Review of a minibinder against RPABC3

The starting design was an 86-residue minibinder set against the strands and adjoining loops of RPABC3 from Chlamydomonadales, a subunit shared by RNA polymerases I, II and III.

Target: MARSQPILFEDVFDVVDKDPDGKKFDSVSRFVCHSDLYEMDLHIDLNTELFPLQRNDKFSLVLAWTLNLDATPGSEKYDAEFPAISGRRTLMDNYDYVMYGKVFKYKDNNMKVEVYISFGGLLMKLAGDPAKLEPIEVDSNVYLLLKKL

Starting design: MEDKDSWELLMDIMRAIAQRLIELIKKGIKIDEETIRRALRTVKGVPDLFDEDILVSFFADYAENLQILREKKKRKKKKDEEDFLN

The predicted pose of the binder on its target:
Amino acid sequence: MARSQPILFEDVFDVVDKDPDGKKFDSVSRFVCHSDLYEMDLHIDLNTELFPLQRNDKFSLVLAWTLNLDATPGSEKYDAEFPAISGRRTLMDNYDYVMYGKVFKYKDNNMKVEVYISFGGLLMKLAGDPAKLEPIEVDSNVYLLLKKL
Amino acid sequence: MEDKDSWELLMDIMRAIAQRLIELIKKGIKIDEETIRRALRTVKGVPDLFDEDILVSFFADYAENLQILREKKKRKKKKDEEDFLN
Repeated sequence: MARSQPILFEDVFDVVDKDPDGKKFDSVSRFVCHSDLYEMDLHIDLNTELFPLQRNDKFSLVLAWTLNLDATPGSEKYDAEFPAISGRRTLMDNYDYVMYGKVFKYKDNNMKVEVYISFGGLLMKLAGDPAKLEPIEVDSNVYLLLKKL
Repeated sequence: MEDKDSWELLMDIMRAIAQRLIELIKKGIKIDEETIRRALRTVKGVPDLFDEDILVSFFADYAENLQILREKKKRKKKKDEEDFLN
């Protein structure tokens, strides 16, 4: 068992609906998603110019507390995320879309936990089994990493 | 419930603001706190339910997100050049 790993949550989601209230914006779309593996429900706004996604697509979603593969913290969010010269591998190398954000709310309903995260103003709500969501802490900073499957 | 209505309104407001910031970034405008506050004030019908300082805080990481995205593009371009030369 790894005592220190960068990943707090990992799942595969199906896109159930795209823009259920109709297409309103050119660059941002709202997605309703569901995971069969952990029976998670996800509502998320994404920059679709950077991550094109359609109904019935599958994608991998990771929440991580650091991008460092050795599970060490970054020093500052700008400096730590880009050491000046390339060559250093990070978790983001395996993904197509990466956002940095902050967990701002939990809602506990005895049967279900809802976690609310802002990624630079694009919001997400992740809901499901308390045991799977427990590692995600309020007021913590996290990275969202997506890969289309 | 009131929480559900507040969440949906917040999510809608934030999506609209995020779209405006993306448009400004495409025009080469640097996003700072003043720009975010100006964008907030242009979203029609924002109720007093949400404190402006709290809303601004949701965009605090926007500059880092742009840097991350630019870094990913730079790494992909460098990789494509290496593949082309081989």

Binder helix 1 ran from the target's Tyr116 and Leu123, past Arg30, to the loop around Phe25. Binder helix 3 reached from the target's Phe104 and Ser118, across Tyr100, to Met92 and Asp93. All structures and binding effects described here, however plausible, were computed rather than measured. Each step was compared with the incumbent, the best design up to that point, and its swaps were kept only if it ranked higher.

1. D3S/Q19E ranked about level with the starting design. Binder Ser3 gave up a salt bridge to target Lys107. Glu19 kept glutamine's hydrogen bonds to the target backbone at Ser27 and Val28, although its charge lay near target Asp26. The salt bridge appeared dispensable.

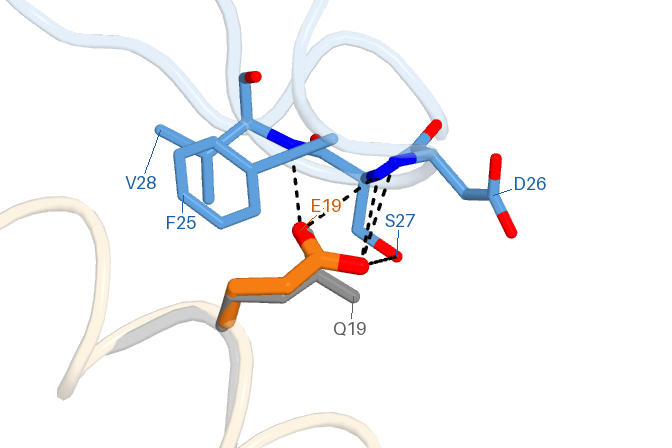
Q19E, with the old side chain gray, the new one orange, and target Phe25, Asp26, Ser27 and Val28 blue. Throughout, dashed lines are the polar contacts of just the one model drawn; only those that persist from model to model count as bonds in the text.

2. L69N left the ranking essentially unchanged. Asparagine still touched target Leu50, while adding contact with Tyr97 and a hydrogen bond to the Val98 backbone. That bond may have offset the cost of replacing a hydrophobic side chain with a polar one.

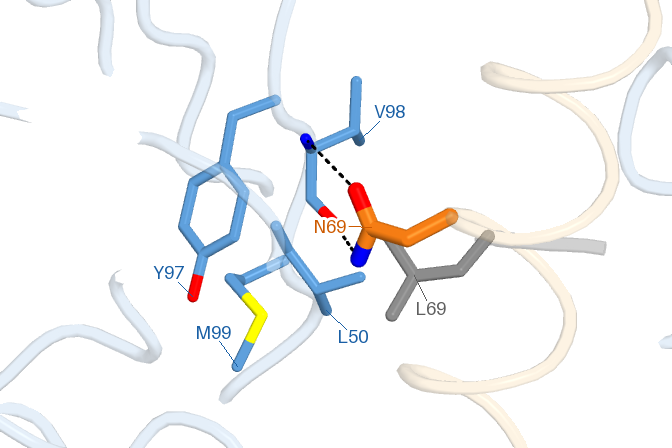
L69N beside target Leu50, Tyr97, Val98 and Met99.

3. L10P/K26L ranked far lower, and no reliable placement on the target emerged. Binder Leu10 had rested on target Leu123, while Lys26 had bonded to target Ser27 and Glu49. Proline lacks the backbone hydrogen a helix needs and plausibly disrupted helix 1, but the swaps were not separated.

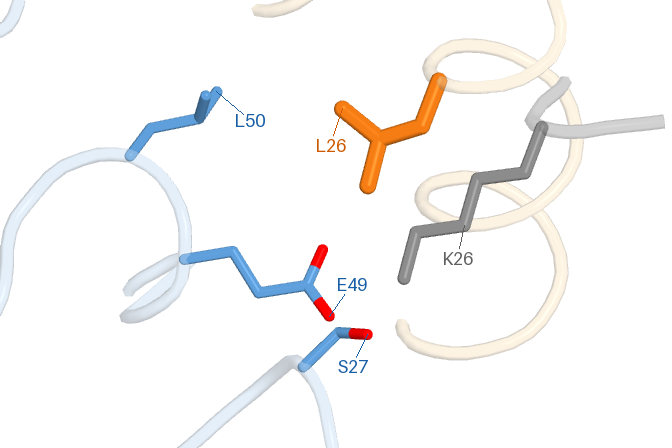
K26L, overlaid on the earlier design's pose, with target Ser27, Glu49 and Leu50.

4. F59V made little difference to the rank. Phenylalanine had covered target Gly120 and Gly121, whereas valine reached only Gly120, suggesting that this spot did not need a ring.

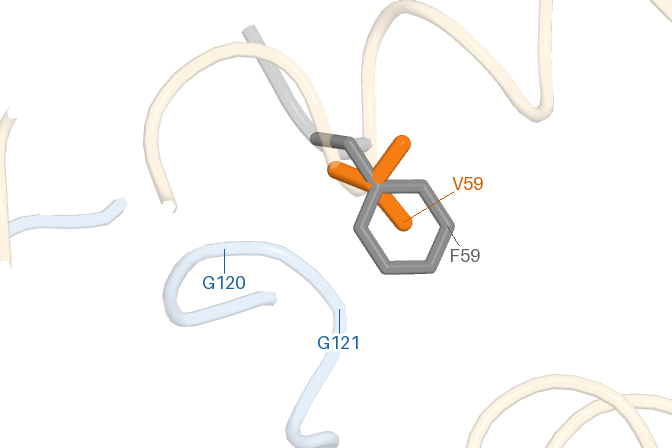
F59V next to target Gly120 and Gly121.

5. F58Y/F59Y ranked lower. Both tyrosines retained the phenylalanines' contacts around target Phe104, Ser118, Gly120 and Gly121, though binder Trp7 lost touch with target Met124. The contacts offered no clear explanation; partly burying the new hydroxyls may have been costly.

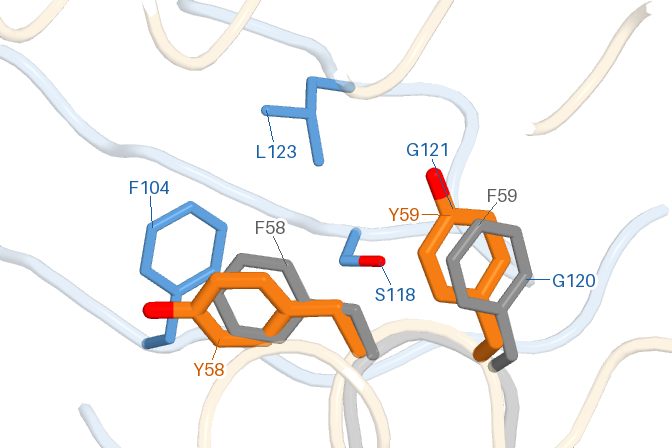
F58Y/F59Y among target Phe104, Ser118, Gly120, Gly121 and Leu123.

6. M14V/R15Y ranked much lower, leaving the binder's position uncertain. Binder Met14 had lain against target Gly121 and Leu123, and Arg15 had paired with target Asp21 while touching Phe25 and Val28. Valine's shorter reach and poorer fit to a helix, or tyrosine's rigid bulk, could have been responsible.

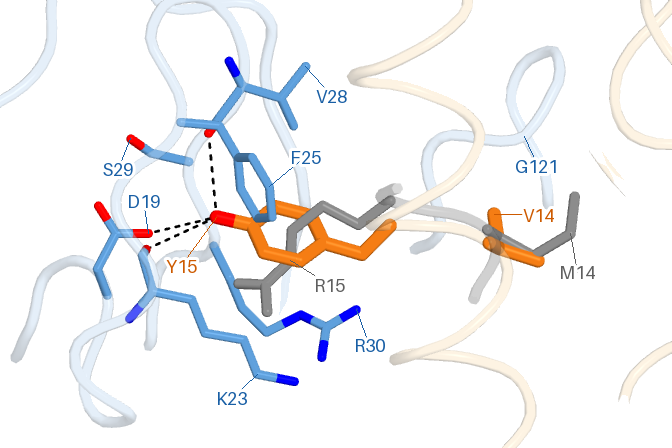
M14V/R15Y with target Phe25, Val28, Arg30 and Gly121.

7. F58L/L69F ranked higher and became the incumbent. Binder Leu58 preserved the packing against target Phe104 and Ser118 and the backbone hydrogen bonds to Ser118 and Gly121. Phe69 met target Leu50 as leucine had, and binder Ile68 gained contact with target Tyr100. Helix 3 may have settled more snugly, though neither swap could be credited alone.

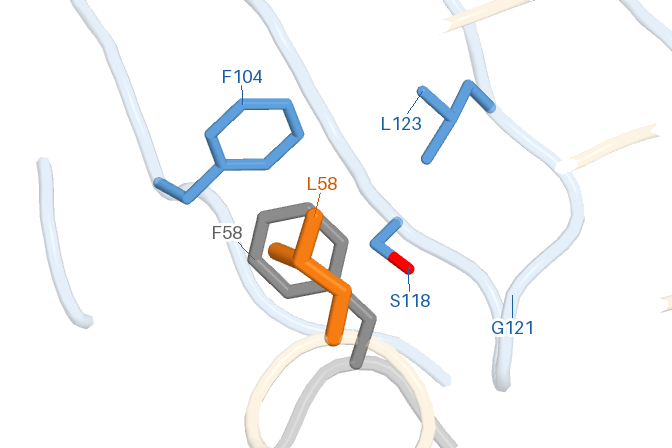
F58L beside target Phe104, Ser118, Gly121 and Leu123.

8. M11K ranked lower than the new incumbent. Methionine had nestled among target Arg30, His43, Ile44, Asp45 and Leu123. Lysine kept only Arg30, bringing two positive charges together. Lost packing and repulsion probably both counted against it.

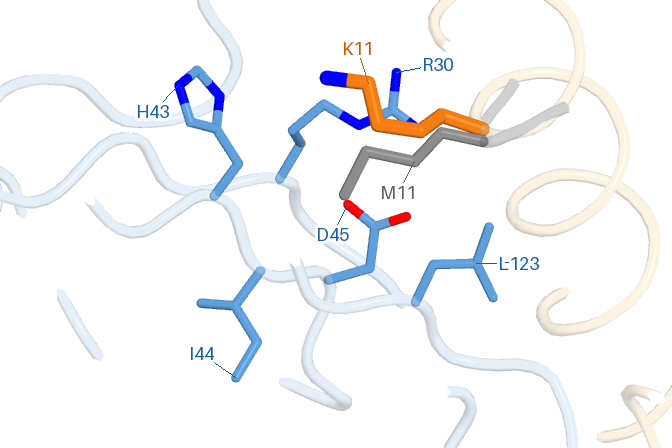
M11K among target Arg30, His43, Ile44, Asp45 and Leu123.

9. With K26N, the design ranked lower. Lysine's salt bridge to target Glu49 became a hydrogen bond from a shorter, neutral side chain, suggesting that charge or reach mattered here.

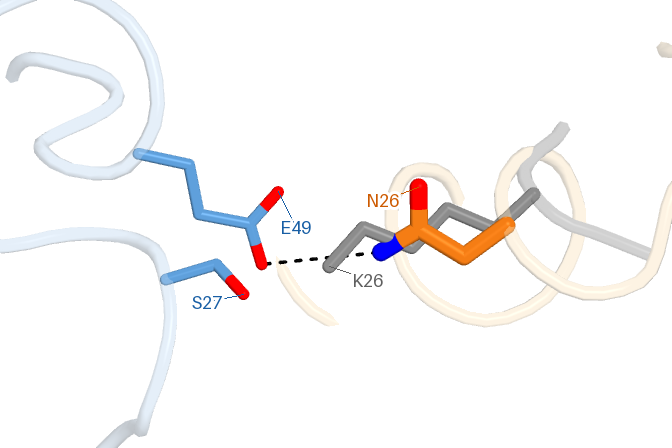
K26N near target Ser27 and Glu49.

10. E64Y ranked higher and was carried forward. Glutamate had touched target Lys77, Tyr78 and Tyr100. Tyrosine kept these, extended to target Phe82 and Tyr143, and hydrogen-bonded to the latter. This aromatic patch may have favored the ring, the removal of negative charge, or both.

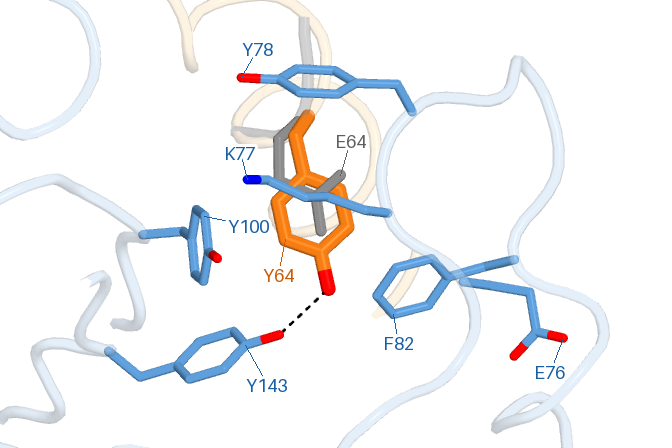
E64Y with target Lys77, Tyr78, Phe82, Tyr100 and Tyr143.

11. R75K ranked alongside the incumbent. Lysine lost arginine's contact with target Met92 but maintained the salt bridge to Asp93, so either positive side chain seemed adequate.

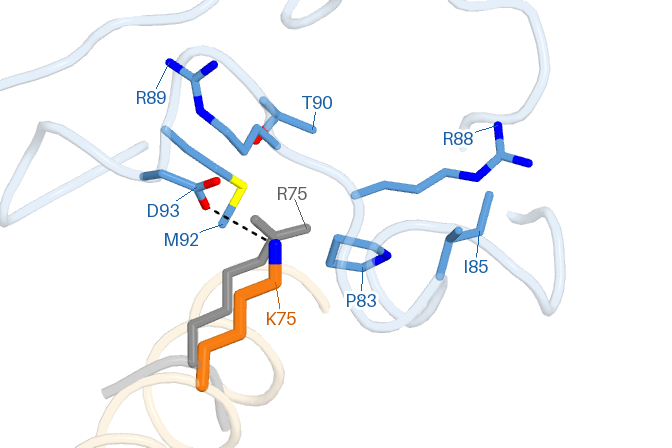
R75K near target Arg88, Met92 and Asp93.

12. S57R had no appreciable effect on rank. Neither side chain made lasting contact with the target, and a salt bridge gained between binder Asp3 and target Lys107 brought no evident benefit.

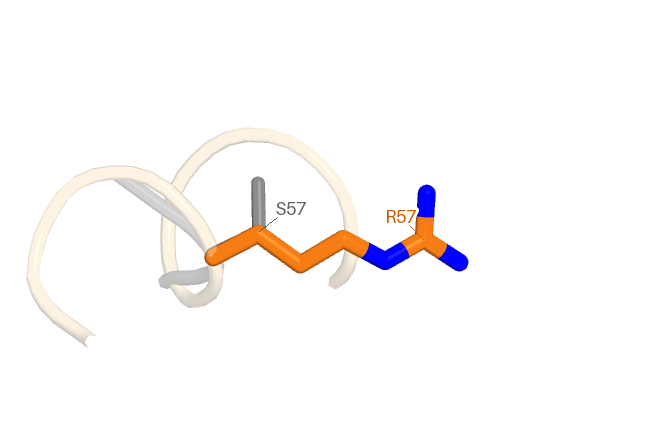
S57R, with no target residue close enough to draw.

13. R15A/Q67E ranked about the same. Binder Ala15 retained only target Phe25, losing the Asp21 salt bridge but also relieving the like-charge approach to Arg30. Glu67 rested on target Tyr78 and Phe82, where glutamine had only grazed the loop. Gains may have balanced losses, or binder Arg15 mattered less than its contacts implied.

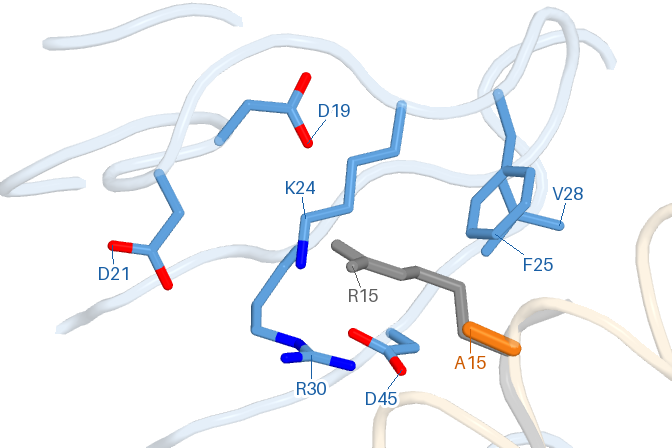
R15A with target Asp21, Phe25, Val28, Arg30 and Asp45.

14. After A60K, the rank held steady. Alanine's backbone hydrogen bond to target Tyr78 disappeared, and the lysine sat near the similarly charged target Lys102. Neither change appeared costly.

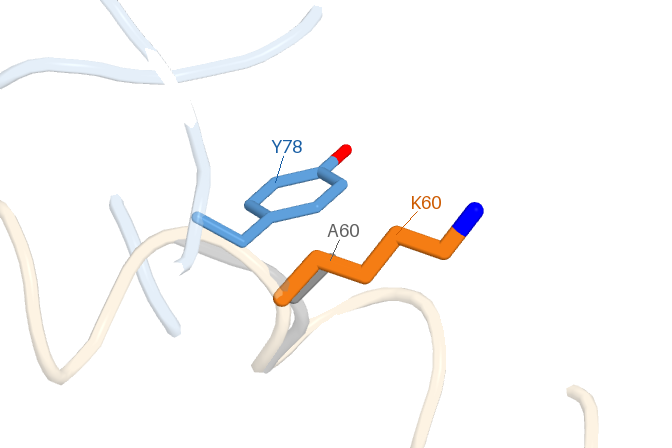
A60K beside target Tyr78.

15. A60K/K72L came out level with the incumbent. Binder Lys60 again lost the bond to target Tyr78 and merely brushed Asn141. Leu72 exchanged lysine's hydrogen bonds to the target backbone at Met92 and Tyr95 for packing against Tyr97 and Val98, while still touching Met92. The trade was apparently even.

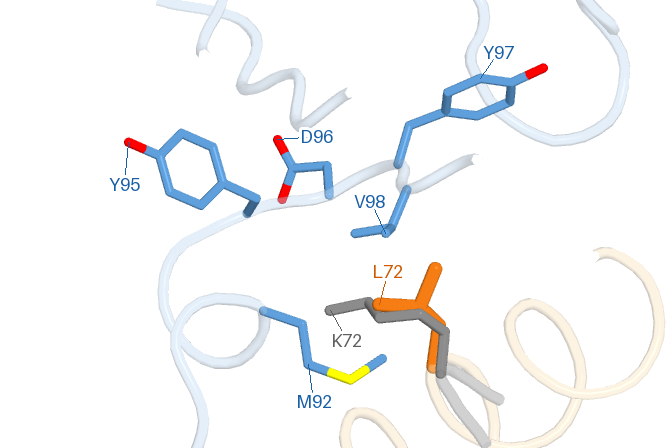
K72L among target Met92, Tyr95, Asp96, Tyr97 and Val98.

16. F69M ranked much like the incumbent. Methionine touched target Leu50 and Met99 just as phenylalanine had, further suggesting that binder position 69 was tolerant.

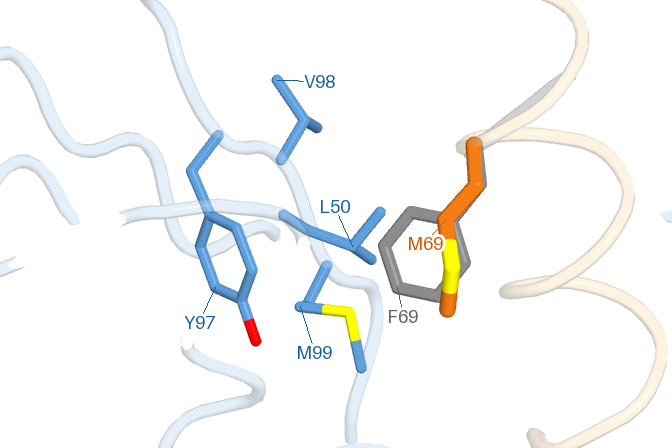
F69M next to target Leu50, Tyr97, Val98 and Met99.

17. Y64S produced no clear change in rank. Of tyrosine's partners, serine kept only target Tyr78, although binder Asp61, Asn65 and Ile68 found new contacts. These may have compensated, or the gain in step 10 may have come mainly from removing glutamate.

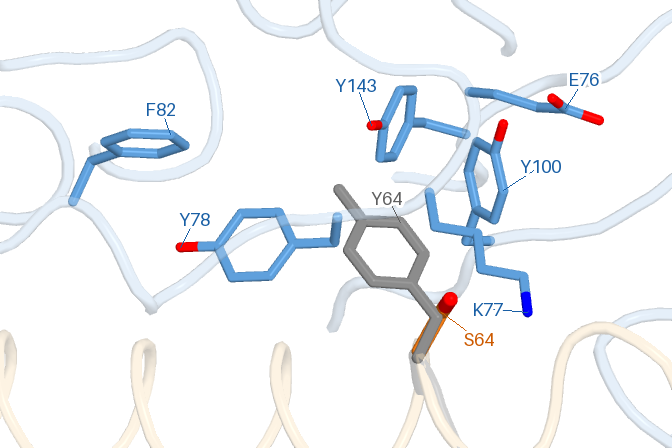
Y64S with target Lys77, Tyr78, Phe82, Tyr100 and Tyr143.

18. Q19L/L58I ranked far lower. Binder Leu19 touched target Phe25 and Val28 but could not replace glutamine's hydrogen bonds to Asp26, Ser27 and Val28. Ile58, branched closer to the backbone than leucine, lost the packing on target Phe104 and the backbone bonds to Ser118 and Gly121. Both helices thus lost hydrogen bonds, and either swap could have driven the fall.

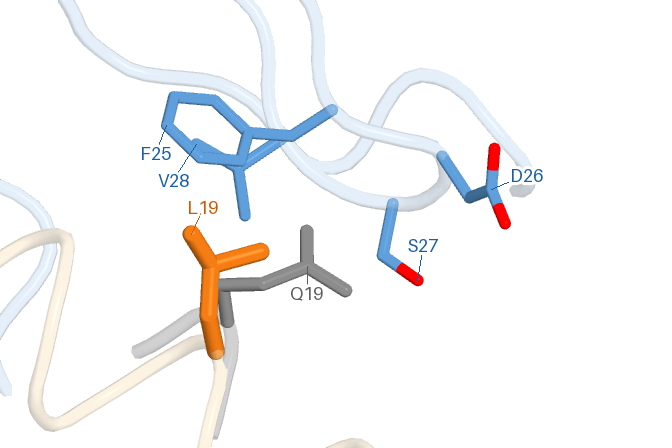
Q19L beside target Phe25, Asp26, Ser27 and Val28.

The best design overall came from step 10. It carried F58L/E64Y/L69F and ranked higher than the start, with a confidently predicted interface.

Final design: MEDKDSWELLMDIMRAIAQRLIELIKKGIKIDEETIRRALRTVKGVPDLFDEDILVSLFADYAYNLQIFREKKKRKKKKDEEDFLN

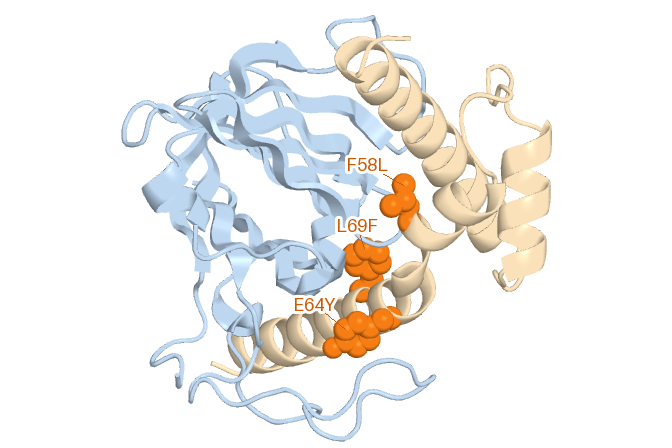
The final complex, with the target pale blue, the binder pale orange and the F58L/E64Y/L69F side chains as orange spheres.

On binder helix 1, the predictions favored hydrophobic Met11 beside target Arg30 and Leu123, positive Lys26 opposite target Glu49, and probably a hydrogen-bonding glutamine or glutamate at position 19. Binder Trp7, Leu10 and Met14 completed the packing around target Leu123, though none was tested alone.

On binder helix 3, they favored Leu58, introduced together with Phe69, with its backbone bonded to target Ser118 and Gly121. Position 64 did best uncharged, as tyrosine or serine. Binder Asn65 and Ile68 covered target Tyr100 but were never varied, while positions 57, 60, 69, 72 and 75 accepted the alternatives tried.

The clearest things to avoid were lysine at binder position 11 and asparagine at 26. Paired swaps also argued against L10P/K26L, M14V/R15Y, Q19L/L58I and, less severely, F58Y/F59Y. Overall, predicted binding seemed to depend more on intact helices, compatible charges and preserved hydrogen bonds at binder positions 19 and 58 than on adding contacts.